# A nanobody against the dual adapter for phosphotyrosine and 3-phosphoinositide

The surface covered by this nanobody was made of two helical stretches, one near each end of the target chain. The first was mostly hydrophobic, while the second mixed nonpolar side chains with lysines, glutamines and a glutamate. The target was the dual adapter for phosphotyrosine and 3-phosphotyrosine and 3-phosphoinositide, possibly represented by just one domain. All complexes described here were modeled, and all binding outcomes are predictions rather than measurements.

Target sequence: FWASLGAFLFQLGTKEGYLTKQGGLVKTWKTRWFTLHRNELKYFKDQMSPEPIRILDLTECSAVQFDYSQERVNCFCLVFPFRTFYLCAKTGVEADEWIKILRWKLSQIRKQLDQREGTIRSRSFIFK

Starting nanobody: EVQLQASGGGFVQPGGSLRLSCAASGATSDFSVRGWFRQAPGKEREFVSAILSFLPGSHYYADSVKGRFTISRDNSKNTVYLQMNSLRAEDTATYYCAWIPLEDIYSLPIYWGQGTQVTVSS

Modelled complex:
Amino acid sequence: FWASLGAFLFQLGTKEGYLTKQGGLVKTWKTRWFTLHRNELKYFKDQMSPEPIRILDLTECSAVQFDYSQERVNCFCLVFPFRTFYLCAKTGVEADEWIKILRWKLSQIRKQLDQREGTIRSRSFIFK
Amino acid sequence: EVQLQASGGGFVQPGGSLRLSCAASGATSDFSVRGWFRQAPGKEREFVSAILSFLPGSHYYADSVKGRFTISRDNSKNTVYLQMNSLRAEDTATYYCAWIPLEDIYSLPIYWGQGTQVTVSS
């Protein structure tokens, strides 16, 4: 029971796919392969690339928000202390799925911190 | 409280098909799992299939049932279905539907429905 349930639970909160990301220095839009695993969101040049361009630690992410300010549709942003990342999915369904799983990951991270430190900060990050 | 009602079990020959249903009342969490587990006599309960409430395209299957079983749901009826095709003798078990809220994965409560018997025999 626990072995089979554990294998399923390990797959929870994983997601992969292409997203179009605004560049850091040059504000152009580039398509990147994103992977979500545990608390790390990585992006690569493409699915076949062996090494990530960047690894984002979701414990540092404060919010995942819809972004209606871009000329592009299906956009959202990830808020970090050092930078806000602007991402757009190919479809509205994909954008919604990414936002939901990322917000859920943030809520789980905050619940773990609250249990250890006795804080309630994670509640503010669940609700946009 | 959450109540889960499983139905659709029965006797079937190898290669046959059955469709299980699990209607839920009181299950309101946006972050939860609806799924199926099974238990054969003398064995531990094992995972069969699941769907996430917040990612409707996310369907999960045990390796032993991939390609043969399909999970789906009808949100208007708050019901989850398991279509079981190409049934084999080893699929004989009591099938349980489950609701697993994910608000706190560190406690991980599981809410079970009543079992429905599936028997695959010549």

Residues are numbered sequentially along each chain, with no antibody numbering scheme. In the starting model, the binder's framework lay against target F1, S4, L5, F8 and Q11. Its CDR1 and CDR2 loops reached target F8, L12 and the stretch from E97 to W104, while CDR3 bridged from target L5, L9 and L12 to the stretch from W104 to Q115.

Every substitution was made in the binder. Each variant was built on, and compared with, the current lead, meaning the highest-ranked design up to that point.

## 1. D30E and S58A

The first variant combined D30E in CDR1 with S58A in CDR2. It ranked higher than the starting design and became the current lead.

Neither position made steady contact with the target before or after. Glutamate lengthened an acidic side chain and alanine removed a hydroxyl, but the contacts did not explain the gain or show which substitution mattered.

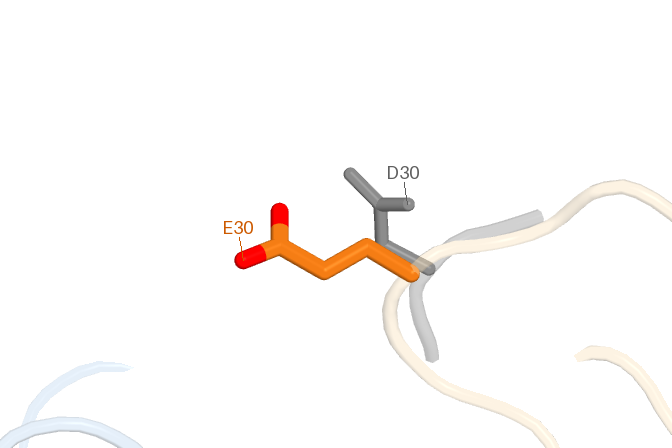
Close-up of D30E, with the old side chain gray and the new one orange; target residues, blue in these close-ups, were too distant to be drawn here. These views use one predicted model apiece and draw its polar contacts as dashes; the text counts only contacts that most of the models share.

## 2. D104N

With D104N in CDR3, predicted binding was essentially unchanged, and the current lead was kept.

The binder's aspartate had formed a hydrogen bond with target Q115, whereas the similarly sized, neutral asparagine rested against target K111. Elsewhere, binder R45 lost contact with target F1, and binder L55 with target I101. Neither the negative charge nor that hydrogen bond appeared essential.

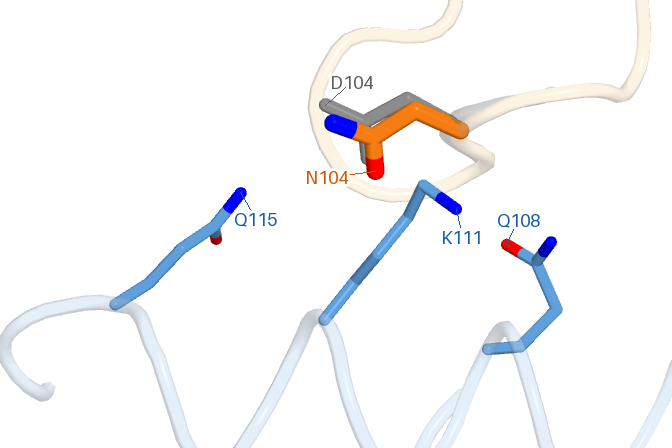
D104N beside target Q108, K111 and Q115.

## 3. L52R and I105F

Pairing L52R in CDR2 with I105F in CDR3 reduced predicted binding, and neither substitution was retained.

Binder L52 had lain against target L12. Binder I105 had packed against target W104 and Q108, with a backbone hydrogen bond to the latter. The variant could not be placed reliably on the target, so its contacts were unknown. A charge beside a leucine, or a rigid ring in place of isoleucine, could each have spoiled the fit.

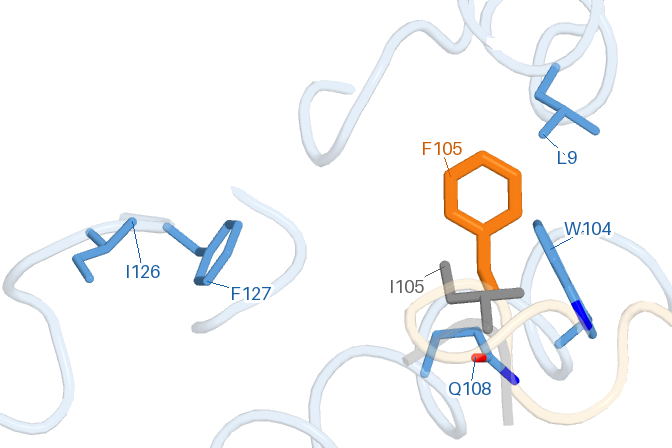
I105F with target L9, W104, Q108, I126 and F127.

## 4. A50P, L102A, S107Y and L108K

This variant carried A50P in CDR2 along with L102A, S107Y and L108K in CDR3. It ranked lower than the current lead and was dropped.

Binder A50 had touched target F8, and binder L108 target L9. Binder L102 had packed against target L12 and W104 while its backbone bonded to target W104 and Q108. Binder S107 had no stable partner. Modeling gave no dependable arrangement for the new complex. Backbone strain from proline, lost hydrophobic surface, added bulk and a charge near leucine were all plausible causes.

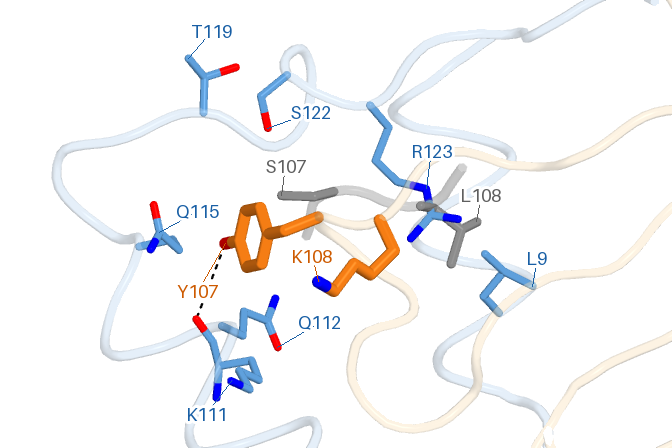
S107Y and L108K among target residues including L9, K111, Q112 and Q115.

## 5. L55Q and L108K

When L55Q in CDR2 was combined with L108K in CDR3, predicted binding fell sharply. The current lead stayed in place.

Binder L55 had nestled against target E97 and I101, and binder L108 against target L9. Both leucines gave way to polar side chains, and the position of the binder again became uncertain. Burying an amide or a charge against nonpolar atoms costs hydration, which may explain the result. L108K had now appeared in two lower-ranked variants, though never alone.

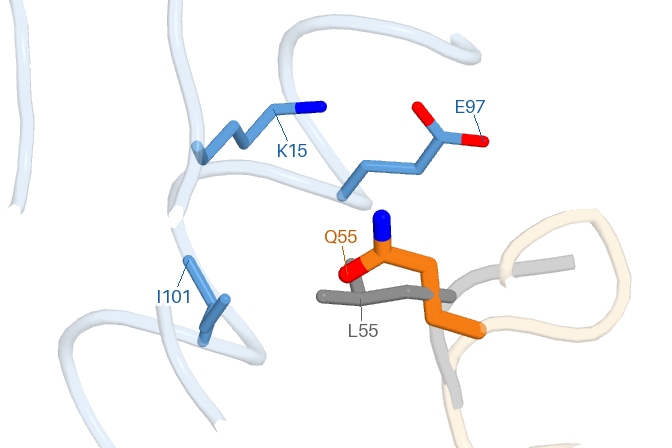
L55Q near target K15, E97 and I101.

## 6. F54A

F54A, in CDR2, improved predicted binding and gave a new current lead.

The phenylalanine had spread over target K100, I101 and W104, while the alanine only grazed K100. At the same time, binder V33 and Y60 both gained contact with target L12. One reading is that removing the ring let the binder settle more closely on the target's first helix. A side chain with extensive contacts is not necessarily helping the interface as a whole.

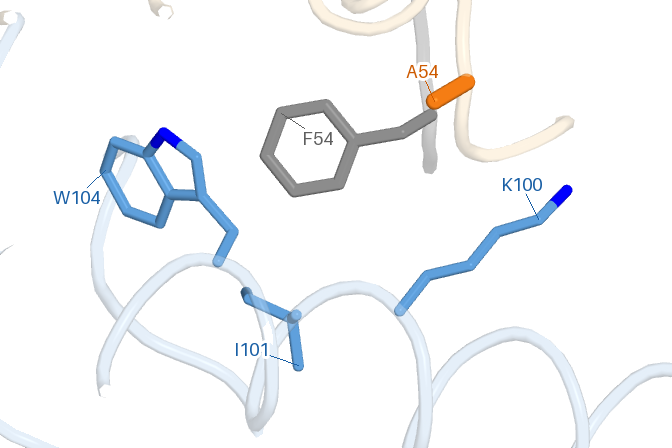
F54A facing target K100, I101 and W104.

## 7. F31W and D104N

Next came F31W in CDR1 together with D104N in CDR3. The variant ranked higher, and both substitutions were carried forward.

Binder F31 had covered target K100 and W104, and the larger tryptophan extended to I101 as well. This was the patch once occupied by binder F54, where a broad ring could lie on nonpolar side chains and the hydrocarbon stem of a lysine. Binder position 104 touched target K111 both before and after, while binder E103 lost its backbone hydrogen bond to that lysine. Tryptophan was the likelier contributor, since D104N alone had been neutral, although that comparison used an earlier lead.

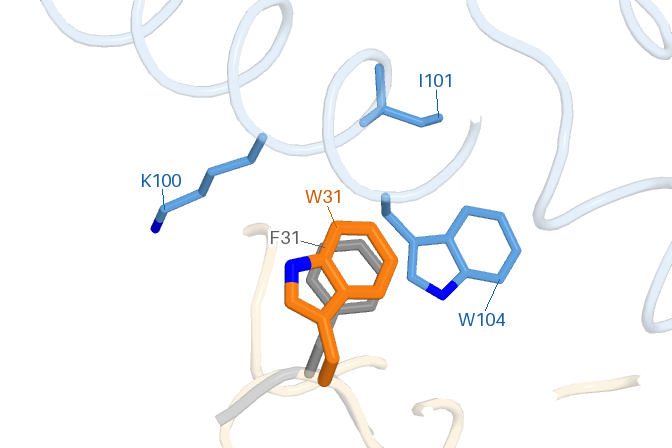
F31W alongside target K100, I101 and W104.

## 8. V33A, G57S, P101N and E103D

V33A in CDR1, G57S in CDR2, and P101N and E103D in CDR3 were introduced together. Predicted binding improved, making this variant the current lead.

Binder G57 had made no lasting contact, but serine formed backbone and side-chain hydrogen bonds with target E97, whose carboxylate suits a hydroxyl donor. Binder D103 kept the backbone bond to target Q108 and restored the one to K111. Binder A33 held on to target F8 but no longer reached L12, and binder position 101 remained without a steady partner.

Elsewhere, binder L55 regained target I101. Binder E30 lost a salt bridge it had by then formed with target K100, and binder L102 lost its packing on target W104 and its backbone bond to Q108. The new polar contacts may have outweighed these losses, but no single substitution could be credited.

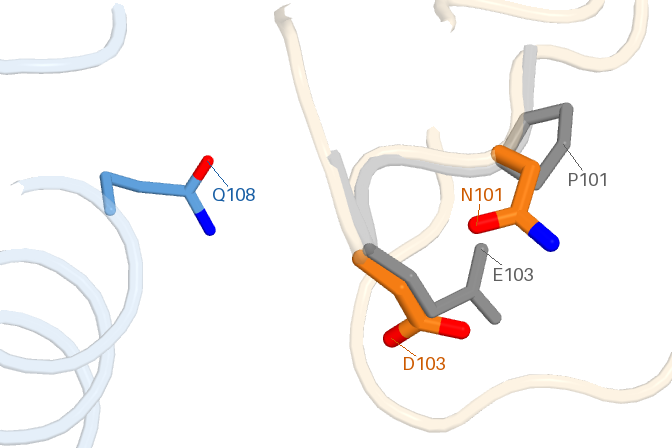
E103D and P101N with target Q108.

## 9. E30D, W31F, A58S and N104D

E30D, W31F, A58S and N104D returned four positions to their starting residues. The result ranked lower, so the current lead was retained.

Binder W31 had spanned target K100, I101 and W104, but phenylalanine reached only W104. Shortening binder E30 removed a marginal contact with target K100. Binder position 58 still had no steady partner, and position 104 stayed against target K111. Reduced coverage by the ring was the most visible explanation, though it was not isolated.

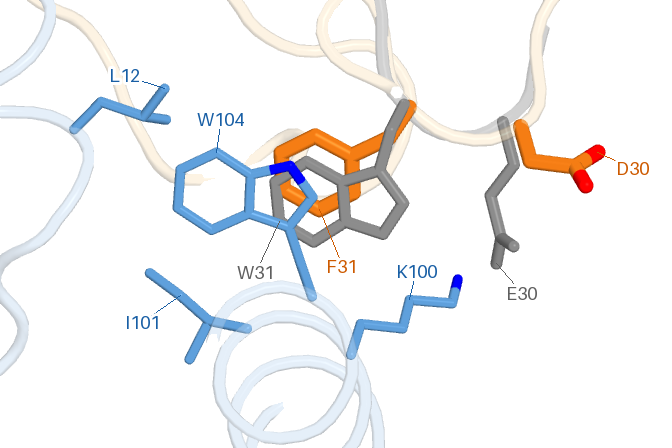
W31F and E30D near target L12, K100, I101 and W104.

## 10. W31Y and I100M

A variant with W31Y in CDR1 and I100M in CDR3 ranked much lower and was set aside.

Like phenylalanine, tyrosine met target W104 but missed K100 and I101, suggesting that aromatic character alone was not enough. Binder I100 had only brushed target F8, and methionine packed against it more fully. That extra contact either failed to compensate or itself disturbed the fit.

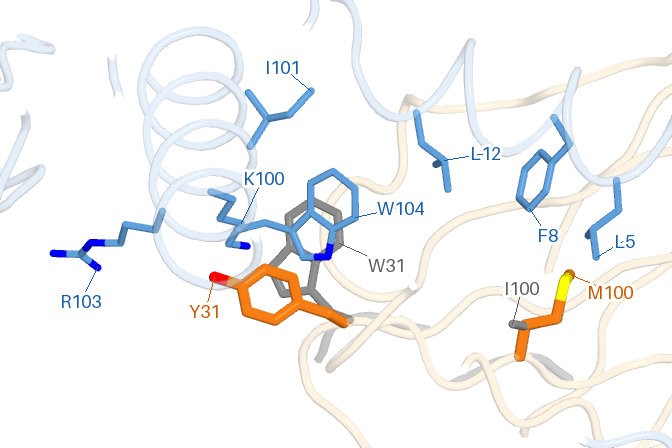
W31Y and I100M with target residues including F8, K100, I101 and W104.

## 11. I105W

Predicted binding was reduced by I105W in CDR3, which was not kept.

Tryptophan preserved the isoleucine's packing against target W104 and Q108 and its backbone bond to Q108, and also reached target L9 and L12. However, binder L108 lost contact with target L5. The ring may have crowded the space between the helices and displaced a neighbor that already fitted well.

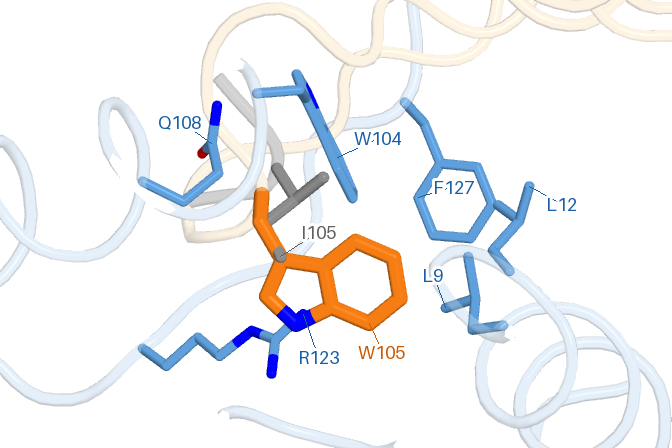
I105W among target residues including L9, L12, W104 and Q108.

## 12. L102R and D103G

The adjacent CDR3 substitutions L102R and D103G greatly reduced predicted binding. Both were discarded.

Binder L102 had rested on target L12 with its backbone bonded to target W104, and the backbone of binder D103 had bonded to target Q108 and K111. No trustworthy placement emerged for the variant. Arginine may have brought charge into a hydrophobic site, and glycine may have loosened the segment presenting those backbone groups.

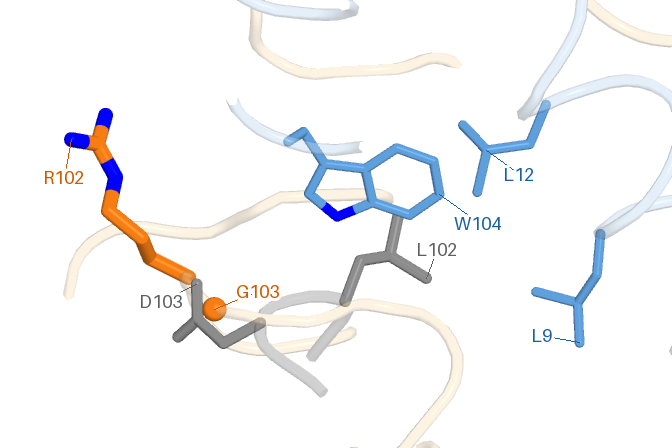
L102R and D103G, with the variant laid onto the earlier design's pose, beside target L9, L12 and W104.

## 13. L108W

L108W in CDR3 ranked far below the current lead and went no further.

The leucine had packed against target L5 and L9. Tryptophan kept L9 but traded L5 for target L12 and W104, and the whole binder shifted. Binder I100 gained target F8, but binder F47 lost its packing on target S4, binder Y60 lost target F8, and binder D103 lost its backbone bond to target Q108. Although hydrophobic, the ring was apparently too large to fit without unsettling distant contacts.

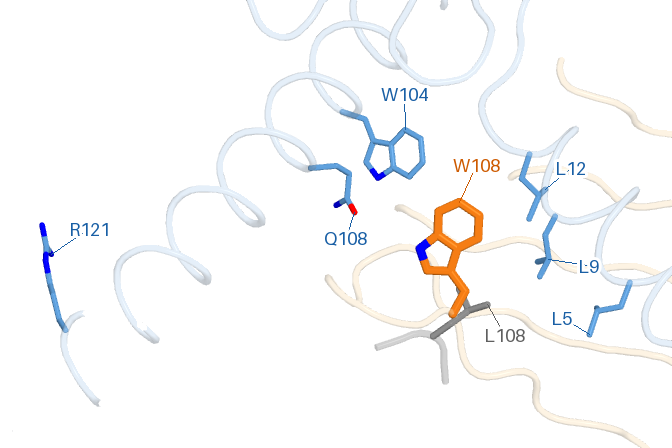
L108W with target residues including L5, L9, L12 and W104.

## 14. W31N, S57P, S107T and I110S

This variant brought together W31N in CDR1, S57P in CDR2, and S107T and I110S in CDR3. Predicted binding dropped steeply, and the current lead stood.

Binder N31 no longer held the target patch of K100, I101 and W104. Proline, lacking both a hydroxyl and a backbone NH, gave up the bonds to target E97 and only skimmed target T14. Binder S110 lost the isoleucine's contact with target L5, while binder position 107 had no steady partner either way.

Binder L55 also left target E97 and I101, and binder L108 left target L5. New packing appeared between binder R45 and target F1, binder P56 and target E97, and binder I100 and target F8. The decline probably reflected several supports being weakened at once.

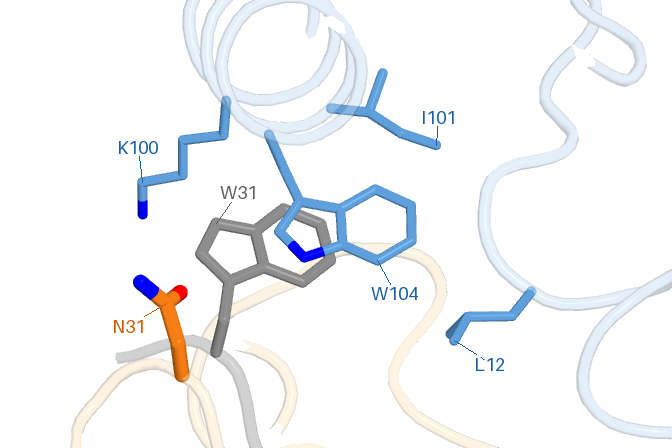
W31N opposite target L12, K100, I101 and W104.

## 15. S107T

On its own, S107T in CDR3 left predicted binding about the same and was not adopted.

The serine had no consistent contact, and threonine made only a glancing one with target I120. This peripheral position seemed to tolerate an extra methyl group, which pointed to the other substitutions as the cause of the previous variant's decline.

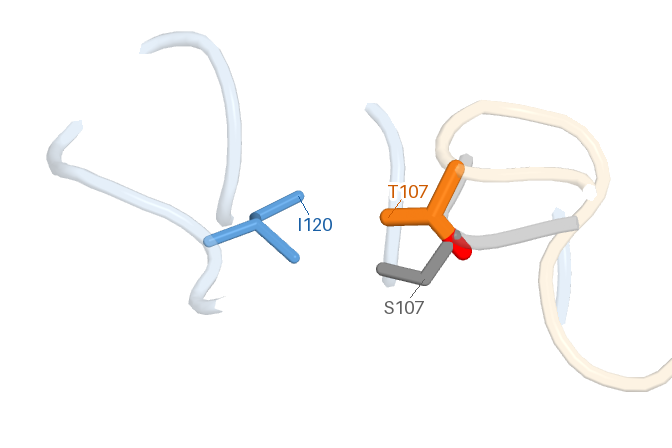
S107T near target I120.

## 16. Y106Q

The CDR3 substitution Y106Q ranked about level with the current lead, which was kept.

Tyrosine had lain against target Q112, and glutamine instead met target Q115, about a helical turn further along. This polar edge of the site appeared to have no particular need for an aromatic ring.

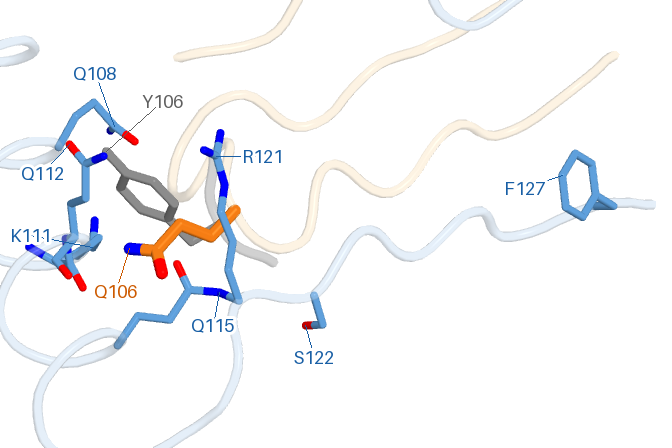
Y106Q with target residues including Q108, K111, Q112 and Q115.

## 17. L102S

With L102S in CDR3, the design ranked lower, and the substitution was not carried forward.

Serine maintained the backbone hydrogen bond to target W104 but lost the leucine's packing against target L12. Binder I100 gained contact with target F8 without making up the difference. This single substitution suggested that the hydrophobic side chain mattered in its own right, consistent with the lower ranks of the variants carrying alanine or arginine here.

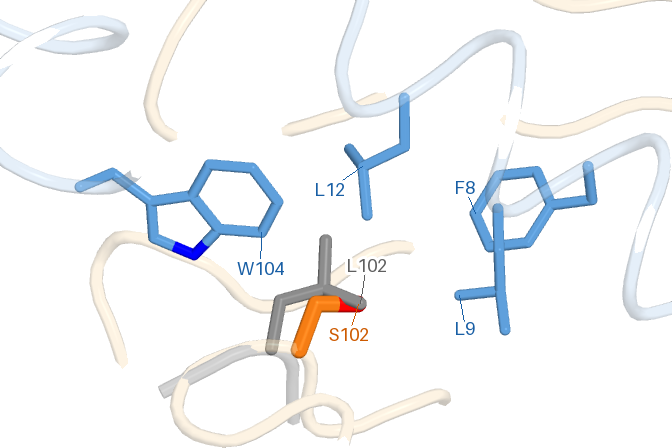
L102S beside target F8, L9, L12 and W104.

## The final design

Variant 8 was the best design overall. It ranked far higher than the starting nanobody, and its interface was predicted with confidence. It carried D30E, F31W, V33A, F54A, G57S, S58A, P101N, E103D and D104N.

Final nanobody: EVQLQASGGGFVQPGGSLRLSCAASGATSEWSARGWFRQAPGKEREFVSAILSALPSAHYYADSVKGRFTISRDNSKNTVYLQMNSLRAEDTATYYCAWINLDNIYSLPIYWGQGTQVTVSS

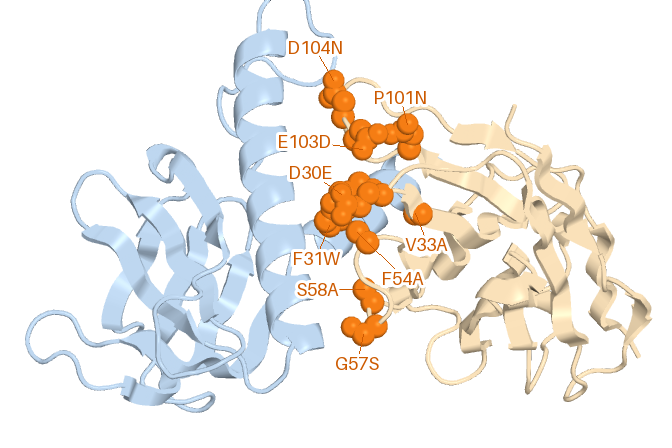
The whole final complex, with the target pale blue, the binder pale orange and side chains that differ from the start shown as orange spheres.

## What this target wants from a binder

On the first helix, the predictions favored hydrophobic side chains that fit without crowding. Binder L102 and L52 met target L12, binder L108 met target L5 and L9, and binder I110 added to the cover on L5. Binder A33, A50, F47 and Y60 surrounded target F8, while framework residues F37, E44 and W112 held target F1. The evidence was most direct for leucine at binder positions 102 and 108. The framework contacts were never tested by substitution.

On the second helix, the favored arrangement placed binder W31 across target K100, I101 and W104, with a small alanine at binder position 54 and isoleucine at 105. Binder L55 packed on target E97 and I101, binder S57 hydrogen-bonded to E97, and the CDR3 backbone bonded to target W104, Q108 and K111. Support for W31, L55 and S57 came only from combined substitutions. Binder positions 104, 106 and 107 tolerated the polar alternatives tried.

The predictions argued against tryptophan at binder positions 105 and 108, phenylalanine at 54 and serine at 102. With less certainty, they also disfavored a smaller side chain at 31 and polar or charged replacements for the interface leucines. Added contacts did not guarantee better predicted binding, especially when they came at the expense of existing ones.